# Mutations in a nanobody designed against a colicin D immunity protein domain-containing protein

The target, a colicin D immunity protein domain-containing protein from Enterocloster clostridioformis, had this sequence, which may represent a single domain: MENQVLQQIADYLNGKITKEEYSIIVQEYMTLCGDDLIKRNISFYQKFMESVPDICLYYVDEPDDSDYKEREFRKNIQLIYRELMNLT

The starting binder was a 117-residue nanobody (VHH): QVQLQESGGGLVQPGGSLRLSCAASGSTFGSRIMGWYRQAPGKQRELVAAIASGGSALYADSVKGRFTISRDNAKNTVYLQMNSLKPEDTAVYYCTAVPVRTRTRYWGQGTQVTVSS

The two are predicted to dock like this:
């Protein structure tokens, strides 16, 4: 579970998926898999849920062509990625 | 409008394999995300797997290591290879797609997969 979450973030950071694709994946994934993550690693779940949904809400629009929103999304995602790796 | 056409469902013995296919038509831009959900009788529809245009995939824990999602972007088609099938995998499997420049999710009609002796 944690490994898939971290891999999806890494795929965004490495350009394999867009922030729009990542935001869709996040919403479906956490809706369906949140209970398992709560049981296995609640600190990881809490850290993710405190930040990532809001980052997607604030910086991902359709259509979206703002360089500012892309830079802010990337900056915030890099920070949370580091924090989440420390909780595994 | 996007139309999704599924194929490959059927009856299989435990331990067997099936390959599902789903082609999207009516879209001129392709899809950001394609994927598979399933619904067993009396249960909520659940994510099985999803794949982004670049090949990044997400799996439900219950199918990880047994199922493989893939896509052919030129054909706007998604596939689900299902190996080591269990009775618990019995469900109607629905193809989904989210086209580019929209957040609208489209659904196929569903294909029955039955895993039974």
């Amino acid at each position: 579970m944690e490994n898939q979450v971290l891999q999806q973030i890494a795929d965004y950071l490495n350009g394999k998926i867009t922030k729009e694709e990542y935001s869709i994946i996040v919403q479906e994934y956490m809706t369906l898999c949140g209970d398992d993550l709560i049981k296995r690693n609640i600190s990881f779940y809490q850290k993710f849920m405190e930040s990532v949904p809001d980052i997607c809400l604030y910086y991902v629009d359709e259509p979206d062509d703002s360089d500012y929103k892309e830079r802010e999304f990337r900056k915030n995602i890099q920070l949370i990625y580091r924090e989440l790796m420390n909780l595994t | 409008q996007v139309q999704l056409q599924e194929s490959g469902g059927g009856l299989v013995q435990p331990g067997g394999s099936l390959r599902l296919s789903c082609a999207a038509s009516g879209s001129t831009f392709g899809s950001r995300i394609m994927g598979w959900y399933r619904q067993a009788p009396g249960k909520q529809r659940e994510l099985v797997a999803a794949i982004a245009s670049g090949g990044s995939a997400l799996y439900a824990d219950s199918v990880k290591g047994r199922f493989t999602i893939s896509r052919d972007n030129a054909k706007n088609t998604v596939y689900l290879q299902m190996n080591s099938l269990k009775p618990e995998d019995t469900a109607v499997y629905y193809c989904t797609a989210v086209p580019v420049r929209t957040r609208t999710r489209y659904w196929g009609q569903g294909t029955q997969v039955t895993v039974s002796s």

The site was a largely helical, acidic surface. The target's Glu20, Glu21 and Glu28 lay among the nonpolar Ile17, Ile24, Ile25, Tyr29 and Leu32, with Gln4, Gln8 and Asp11 on the neighbouring helix. The nanobody met it with all three CDRs and part of its framework. Residues are numbered sequentially along each chain, not by an antibody scheme.

All structures and binding effects described here came from computation rather than experiment. Each variant was made from, and compared with, the best design up to that point, called the template.

1. Ala52→Lys, in CDR2, was predicted to weaken binding. The alanine had rested against the target's Ile17 and Glu21, and the variant could not be placed reliably on the target. Lysine might seem a natural partner for Glu21, but its long side chain probably needed more room than this spot offered. The starting design remained the template.

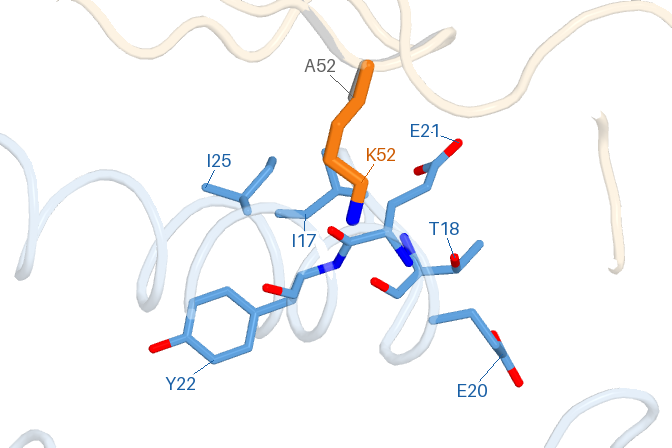
Ala52→Lys overlaid on the template's pose near target Ile17, Glu21 and Ile25, with the old side chain gray, the new one orange and target residues blue. In every panel, a dashed line is a polar contact in that particular model; some don't hold up in repeat predictions, and the text doesn't count them.

2. Leu58→Arg, also in CDR2, ranked lower and was dropped. Leucine had packed against the target's Gln4 and Tyr29, whereas the arginine variant had no well-defined binding mode. A long, charged side chain was presumably a poor substitute for a compact hydrocarbon beside the tyrosine ring.

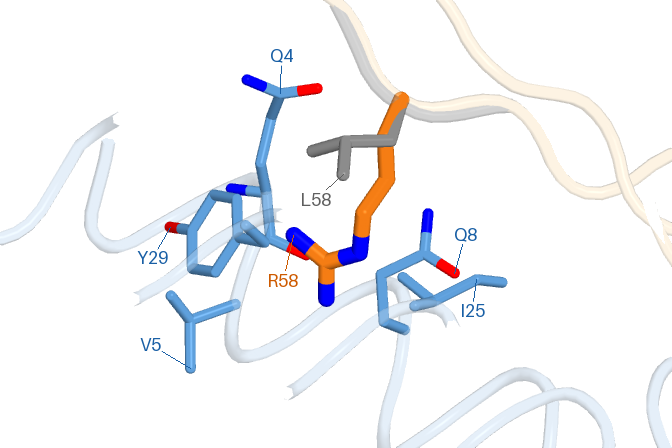
Leu58→Arg superimposed on the template's pose, with target Gln4, Gln8, Ile25 and Tyr29.

3. Val98→Trp, in CDR3, was expected to reduce affinity. Valine had made a hydrophobic contact with the target's Ile24, and with tryptophan the complex became uncertain. Both side chains are nonpolar, so the bulk of the indole was the likelier difficulty. Valine was kept.

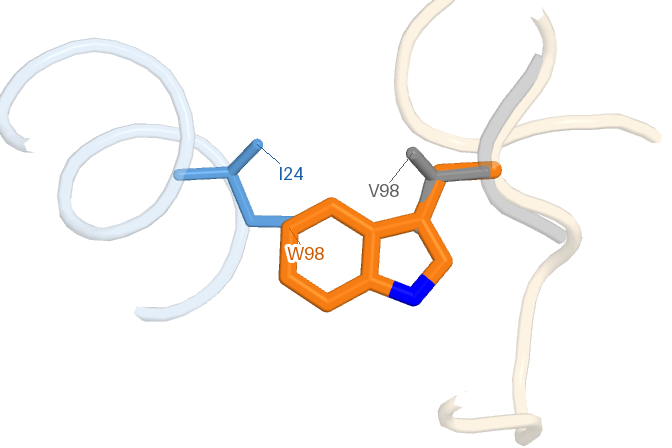
Val98→Trp laid over the template's pose beside target Ile24.

4. Leu58→Lys was predicted to be damaging. No dependable pose emerged to replace the one in which leucine touched the target's Gln4 and Tyr29. Lysine is slimmer than arginine, but its methylenes apparently could not stand in for a branched, uncharged side chain. The template was unchanged.

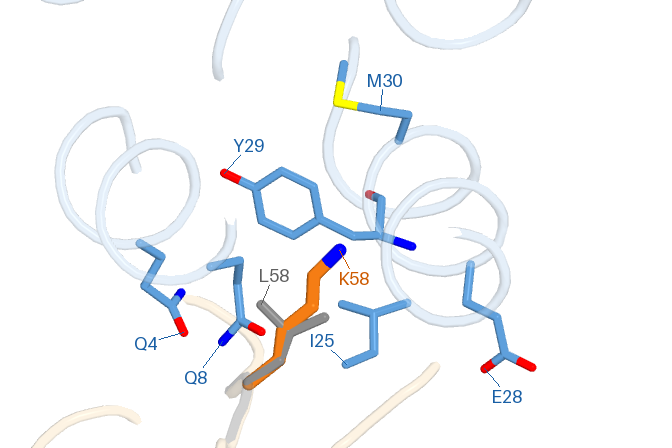
Leu58→Lys overlaid on the template's pose among target Gln4, Ile25, Glu28 and Tyr29.

5. Leu58→Asp ranked below the template and was set aside. This variant also lacked a convincing pose. Aspartate would offer little nonpolar surface to the target's Tyr29 and would bring negative charge to an already acidic face. With both signs of charge faring poorly, the loss of leucine's packing looked like the common cause.

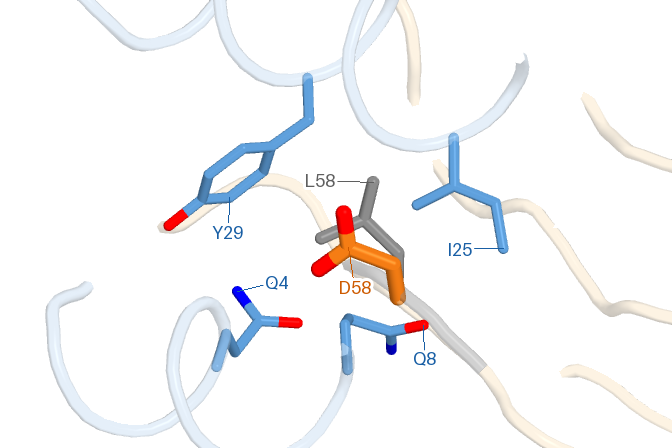
Leu58→Asp superimposed on the template's pose near target Gln4, Gln8, Ile25 and Tyr29.

6. Ile33→Glu, in CDR1, was predicted to weaken binding. Isoleucine had lain against the target's Glu21, Ile24 and Ile25, and the variant's position on the target was left unresolved. A carboxylate here would probably be partly buried by the isoleucines and repelled by Glu21. The mutation was not kept.

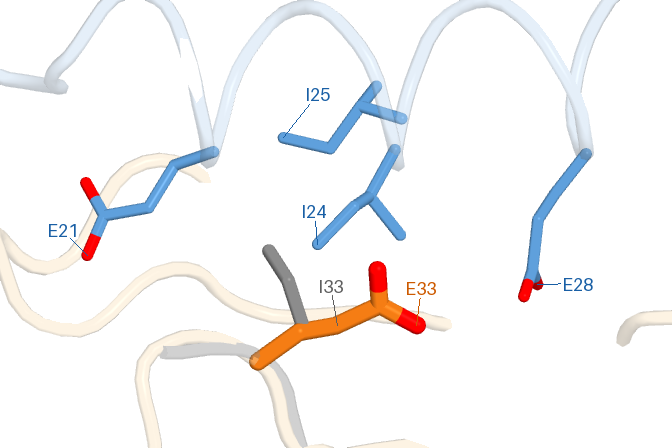
Ile33→Glu laid over the template's pose, with target Glu21, Ile24, Ile25 and Glu28.

7. Leu58→Thr was expected to lower affinity, so leucine stayed. The modelled complex was too uncertain for new contacts to be read. Threonine is neutral and retains a methyl group, but it may have been too short and polar to reproduce leucine's packing on the target's Gln4 and Tyr29.

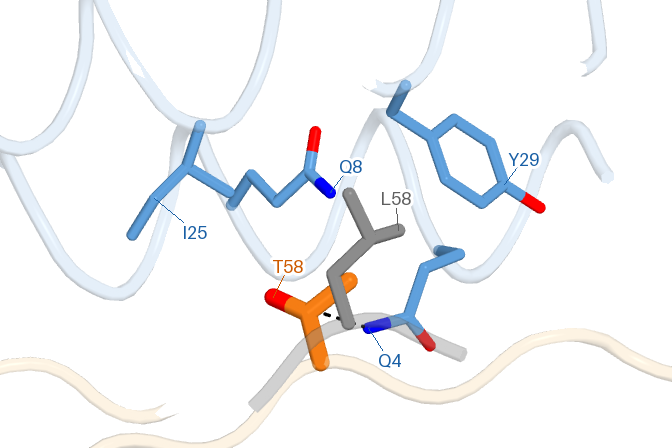
Leu58→Thr with target Gln4, Gln8, Ile25 and Tyr29.

8. Leu58→Asn ranked lower and was discarded. Asparagine roughly resembles leucine in outline and could in principle hydrogen-bond to the target's Gln4, yet no credible binding mode was found. This suggested that the contact with Tyr29 depended on hydrophobic character as well as shape.

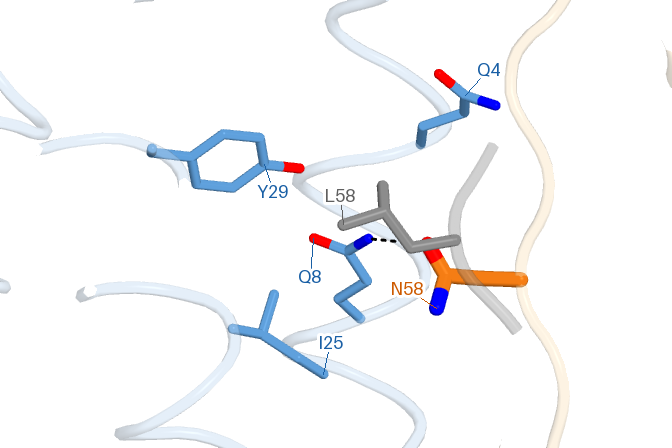
Leu58→Asn beside target Gln4, Gln8, Ile25 and Tyr29.

9. Leu58→Ser was predicted to be damaging. Serine removed most of the side chain that had reached the target's Gln4 and Tyr29, and the nanobody no longer settled into a clear pose. So small a residue was unlikely to clash, which pointed to lost packing. The template stood.

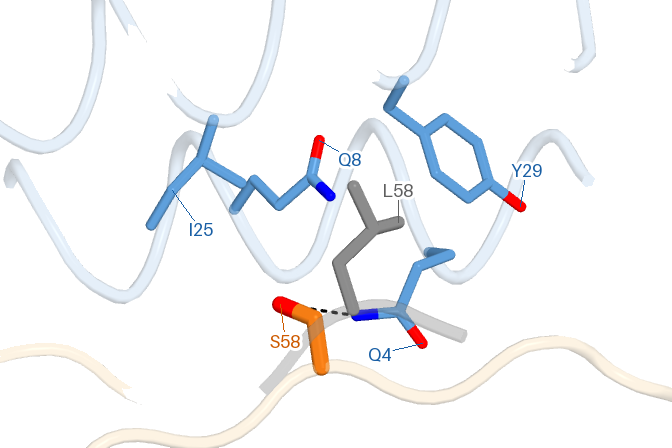
Leu58→Ser near target Gln4, Gln8, Ile25 and Tyr29.

10. Ser56→Arg, in CDR2, was expected to reduce affinity and was not adopted. Serine had hydrogen-bonded to the target's Gln8 and Asp11 and sat closely against the latter. A salt bridge to Asp11 was conceivable, but the variant gave no trustworthy pose. The position probably suited a short hydrogen-bonding group better.

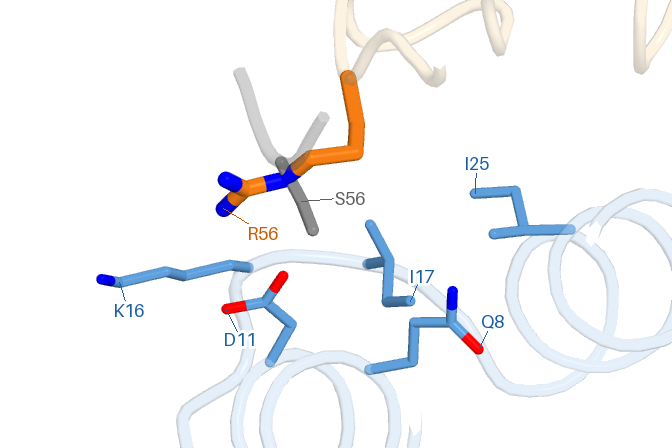
Ser56→Arg with target Gln8, Asp11, Lys16 and Ile17.

11. Ala52→Arg ranked lower than the template. As with lysine, the binding mode became indeterminate. Any attraction to the target's Glu21 was presumably outweighed by the difficulty of fitting a large side chain where a methyl group had met Ile17 and Glu21. Alanine was retained.

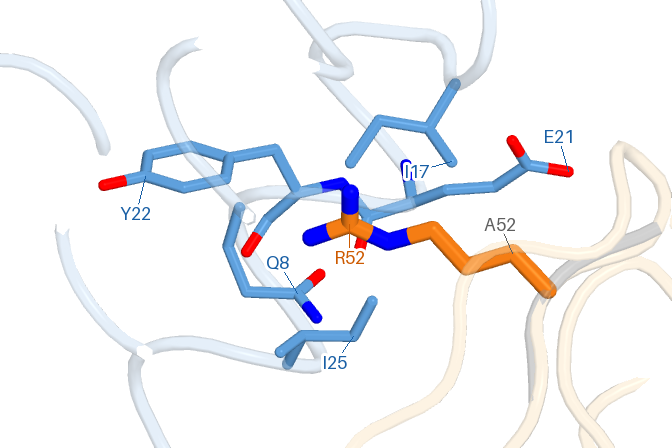
Ala52→Arg overlaid on the template's pose near target Ile17, Glu21, Tyr22 and Ile25.

12. Ala52→Leu was predicted to weaken binding and was dropped. Leucine should have been chemically compatible with the target's Ile17, which alanine had touched, yet the variant could not be positioned with any certainty. Since it carried no charge, size became the simplest explanation for the results at position 52.

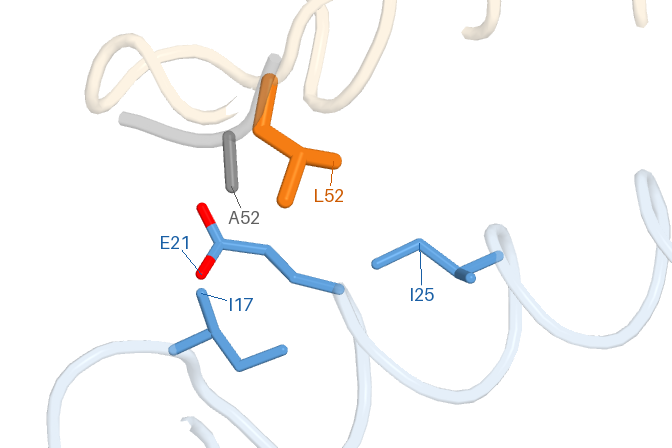
Ala52→Leu beside target Ile17, Glu21 and Ile25.

13. Arg32→Tyr, in CDR1, was predicted to strengthen binding greatly and became the new template. Arginine had packed against the target's Glu20, Glu21 and Ile24 and formed a salt bridge with Glu62, whereas tyrosine made no persistent contact with the target.

Elsewhere, the nanobody's Ala50 now met the target's Glu28, Leu58 reached Gln8, and Val100 touched Glu20. Its Ile33 lost contact with Ile25, Ala52 left Glu21, and Asp61 moved away from the like-charged target Asp36. Removing arginine may have let the nanobody seat itself more favorably, although the contacts did not fully explain so large a gain.

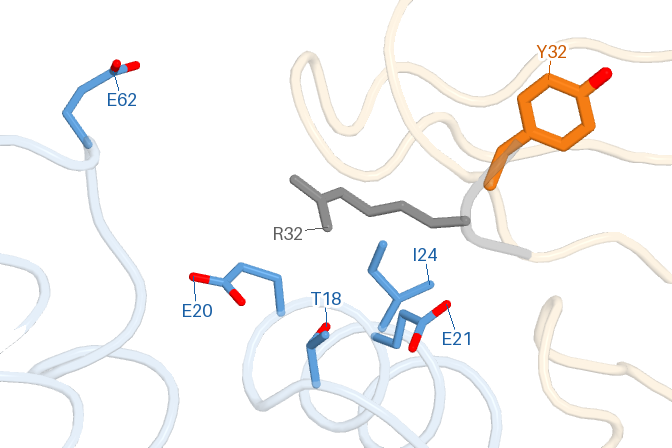
Arg32→Tyr with target Glu20, Glu21, Ile24 and Glu62.

14. Ile33→Val was expected to enhance affinity and was carried forward alongside Tyr32. Valine kept isoleucine's packing on the target's Glu21 and Ile24. In addition, the nanobody's Ala52 regained contact with Glu21, and Ser53 added a backbone hydrogen bond to it. Trimming one carbon probably let CDR2 approach Glu21 more closely while preserving the nonpolar character that glutamate had lacked.

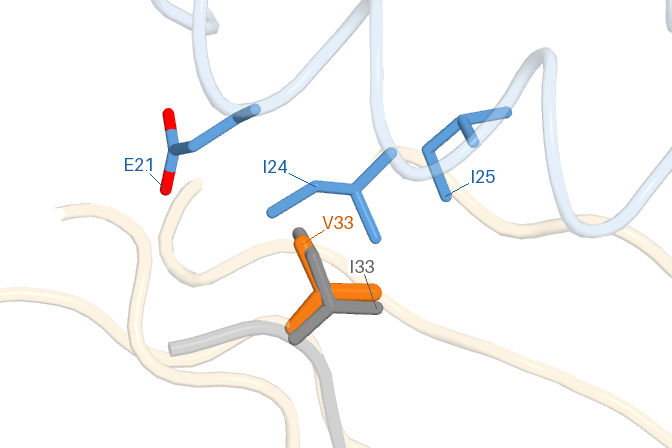
Ile33→Val against target Glu21, Ile24 and Ile25.

15. Ser56→Asn ranked far lower and was not kept. In this template, serine hydrogen-bonded to the target's Asp11 and packed against Asp11 and Ile17. Asparagine preserved those interactions and added a hydrogen bond to Gln8, so the contacts did not account for the drop. Taken with the arginine variant, it hinted that a side chain larger than serine was hard to accommodate.

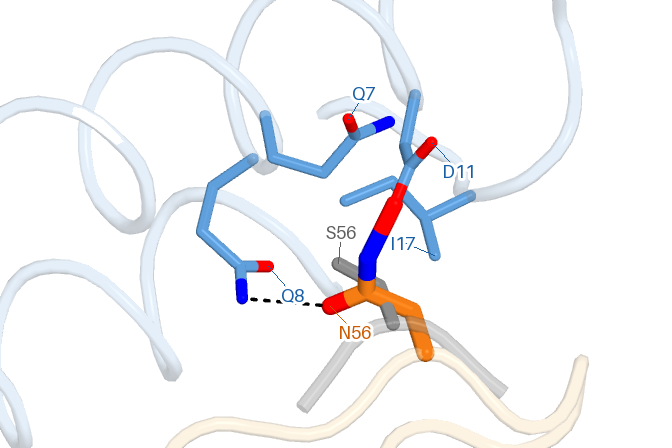
Ser56→Asn near target Gln7, Gln8, Asp11 and Ile17.

16. Leu58→Ser, now made in the Tyr32/Val33 template, was predicted to be severely damaging. Leucine here filled a broad patch formed by the target's Gln4, Gln8, Ile25, Glu28, Tyr29 and Leu32, while serine offered only a hydrogen bond to Gln8.

The nanobody's Ser56 also lost its packing on Asp11 and Ile17, and Ala57 lost its backbone hydrogen bond to Gln8, although Val33 gained contact with Ile25. Leucine thus appeared to anchor this whole stretch of CDR2, and it was retained.

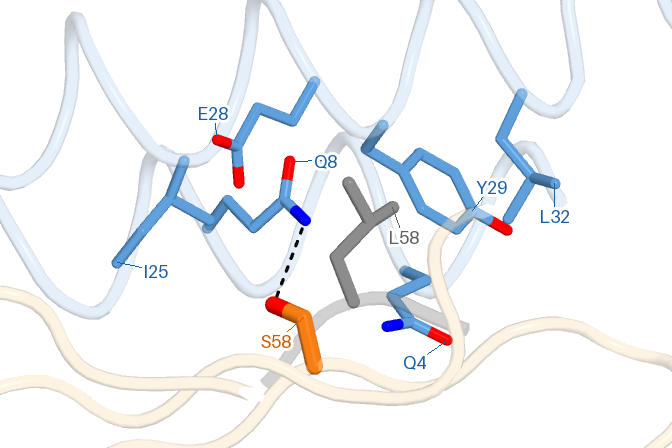
Leu58→Ser among target Gln4, Gln8, Ile25, Glu28, Tyr29 and Leu32.

17. Leu58→Ile was expected to reduce affinity. Isoleucine still packed against the target's Gln8, Ile25, Glu28 and Tyr29 but missed Gln4 and Leu32. The nanobody's Ser56 gained a hydrogen bond to Gln8 and lost contact with Ile17. The two isomers differ in where they branch, so leucine's shape seemed to matter beyond its hydrophobicity. The template was unchanged.

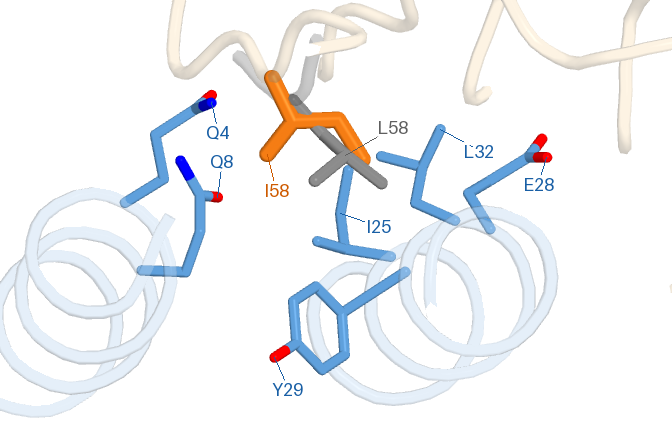
Leu58→Ile with target Gln4, Gln8, Ile25, Glu28, Tyr29 and Leu32.

18. Tyr59→Leu, in CDR2, was predicted to be tolerated, ranking about level with the template. Both residues hydrogen-bonded to the target's Gln4 through the nanobody's backbone, which probably explained why exchanging the side chain mattered little. With no clear gain, tyrosine stayed.

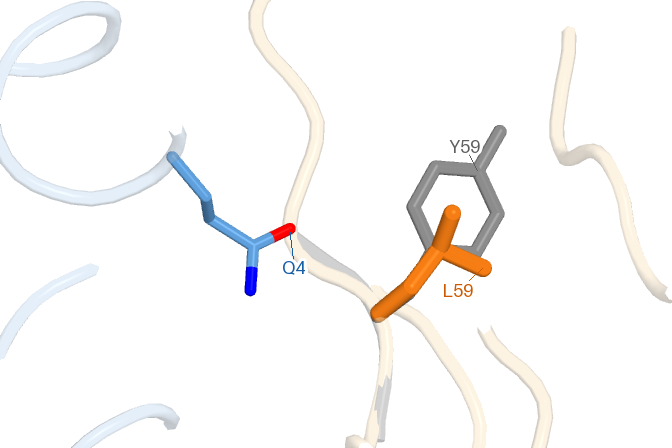
Tyr59→Leu beside target Gln4.

19. Ala52→His ranked lower and was not adopted. Alanine touched only the target's Glu21 in this template, whereas histidine hydrogen-bonded to Asp11 and packed against Asp11, Ile17, Glu21 and Ile25. The nanobody's Val33 also reached Ile25, and Arg103 bonded to the backbone of Glu20.

However, the nanobody's Ser56 lost its packing on Asp11 and Ile17. The ring may have crowded its neighbour out, consistent with limited space at position 52.

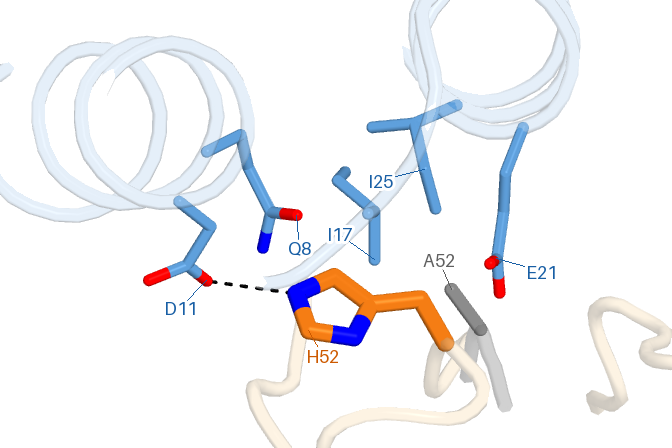
Ala52→His among target Asp11, Ile17, Glu21 and Ile25.

The best design overall was variant 14, carrying Arg32→Tyr/Ile33→Val. It ranked far above the start, and its interface was predicted with moderate confidence.

Its sequence was: QVQLQESGGGLVQPGGSLRLSCAASGSTFGSYVMGWYRQAPGKQRELVAAIASGGSALYADSVKGRFTISRDNAKNTVYLQMNSLKPEDTAVYYCTAVPVRTRTRYWGQGTQVTVSS

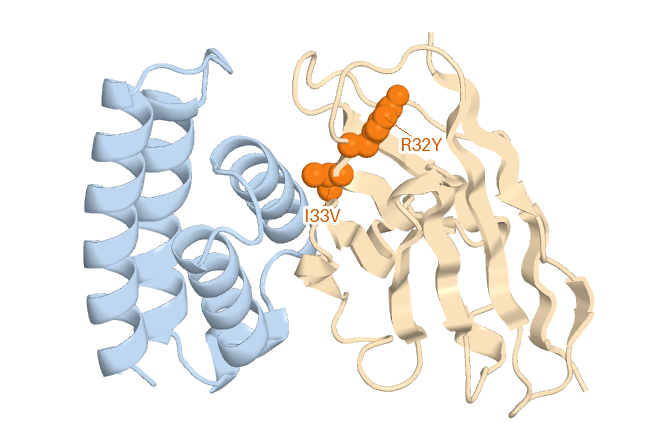
The whole final complex, with the target pale blue, the nanobody pale orange and the side chains that differ from the start shown as orange spheres.

For this target, the predictions favored a close fit of small and nonpolar side chains. The nanobody's Leu58 was the clearest anchor, lying in the patch around the target's Ile25, Tyr29 and Leu32, and every replacement ranked lower, even isoleucine. Position 33 favored a compact hydrophobic residue against Glu21 and Ile24, and position 98 preferred valine to tryptophan. Positions 52 and 56 did best with alanine and serine, the latter bonding to Asp11. Tyrosine was much preferred to arginine at 32, despite making no steady contact, while position 59 contributed through its backbone and accepted leucine.

Other modelled contacts were never tested by mutation. The nanobody's Tyr37 and Arg105 engaged the target's Glu28, Ser53 bonded to Glu21, and Arg103 bonded to Ser23. Its Leu47 packed on Leu32 and Val100 on Ile24, while Asp61 again lay near the like-charged Asp36.

The predictions argued against extra bulk at 52, 56 and 98, polar or charged residues at 58, and an acid at 33. Although the surface was acidic, none of the added lysines or arginines was predicted to help, and additional contacts alone did not make a variant rank higher.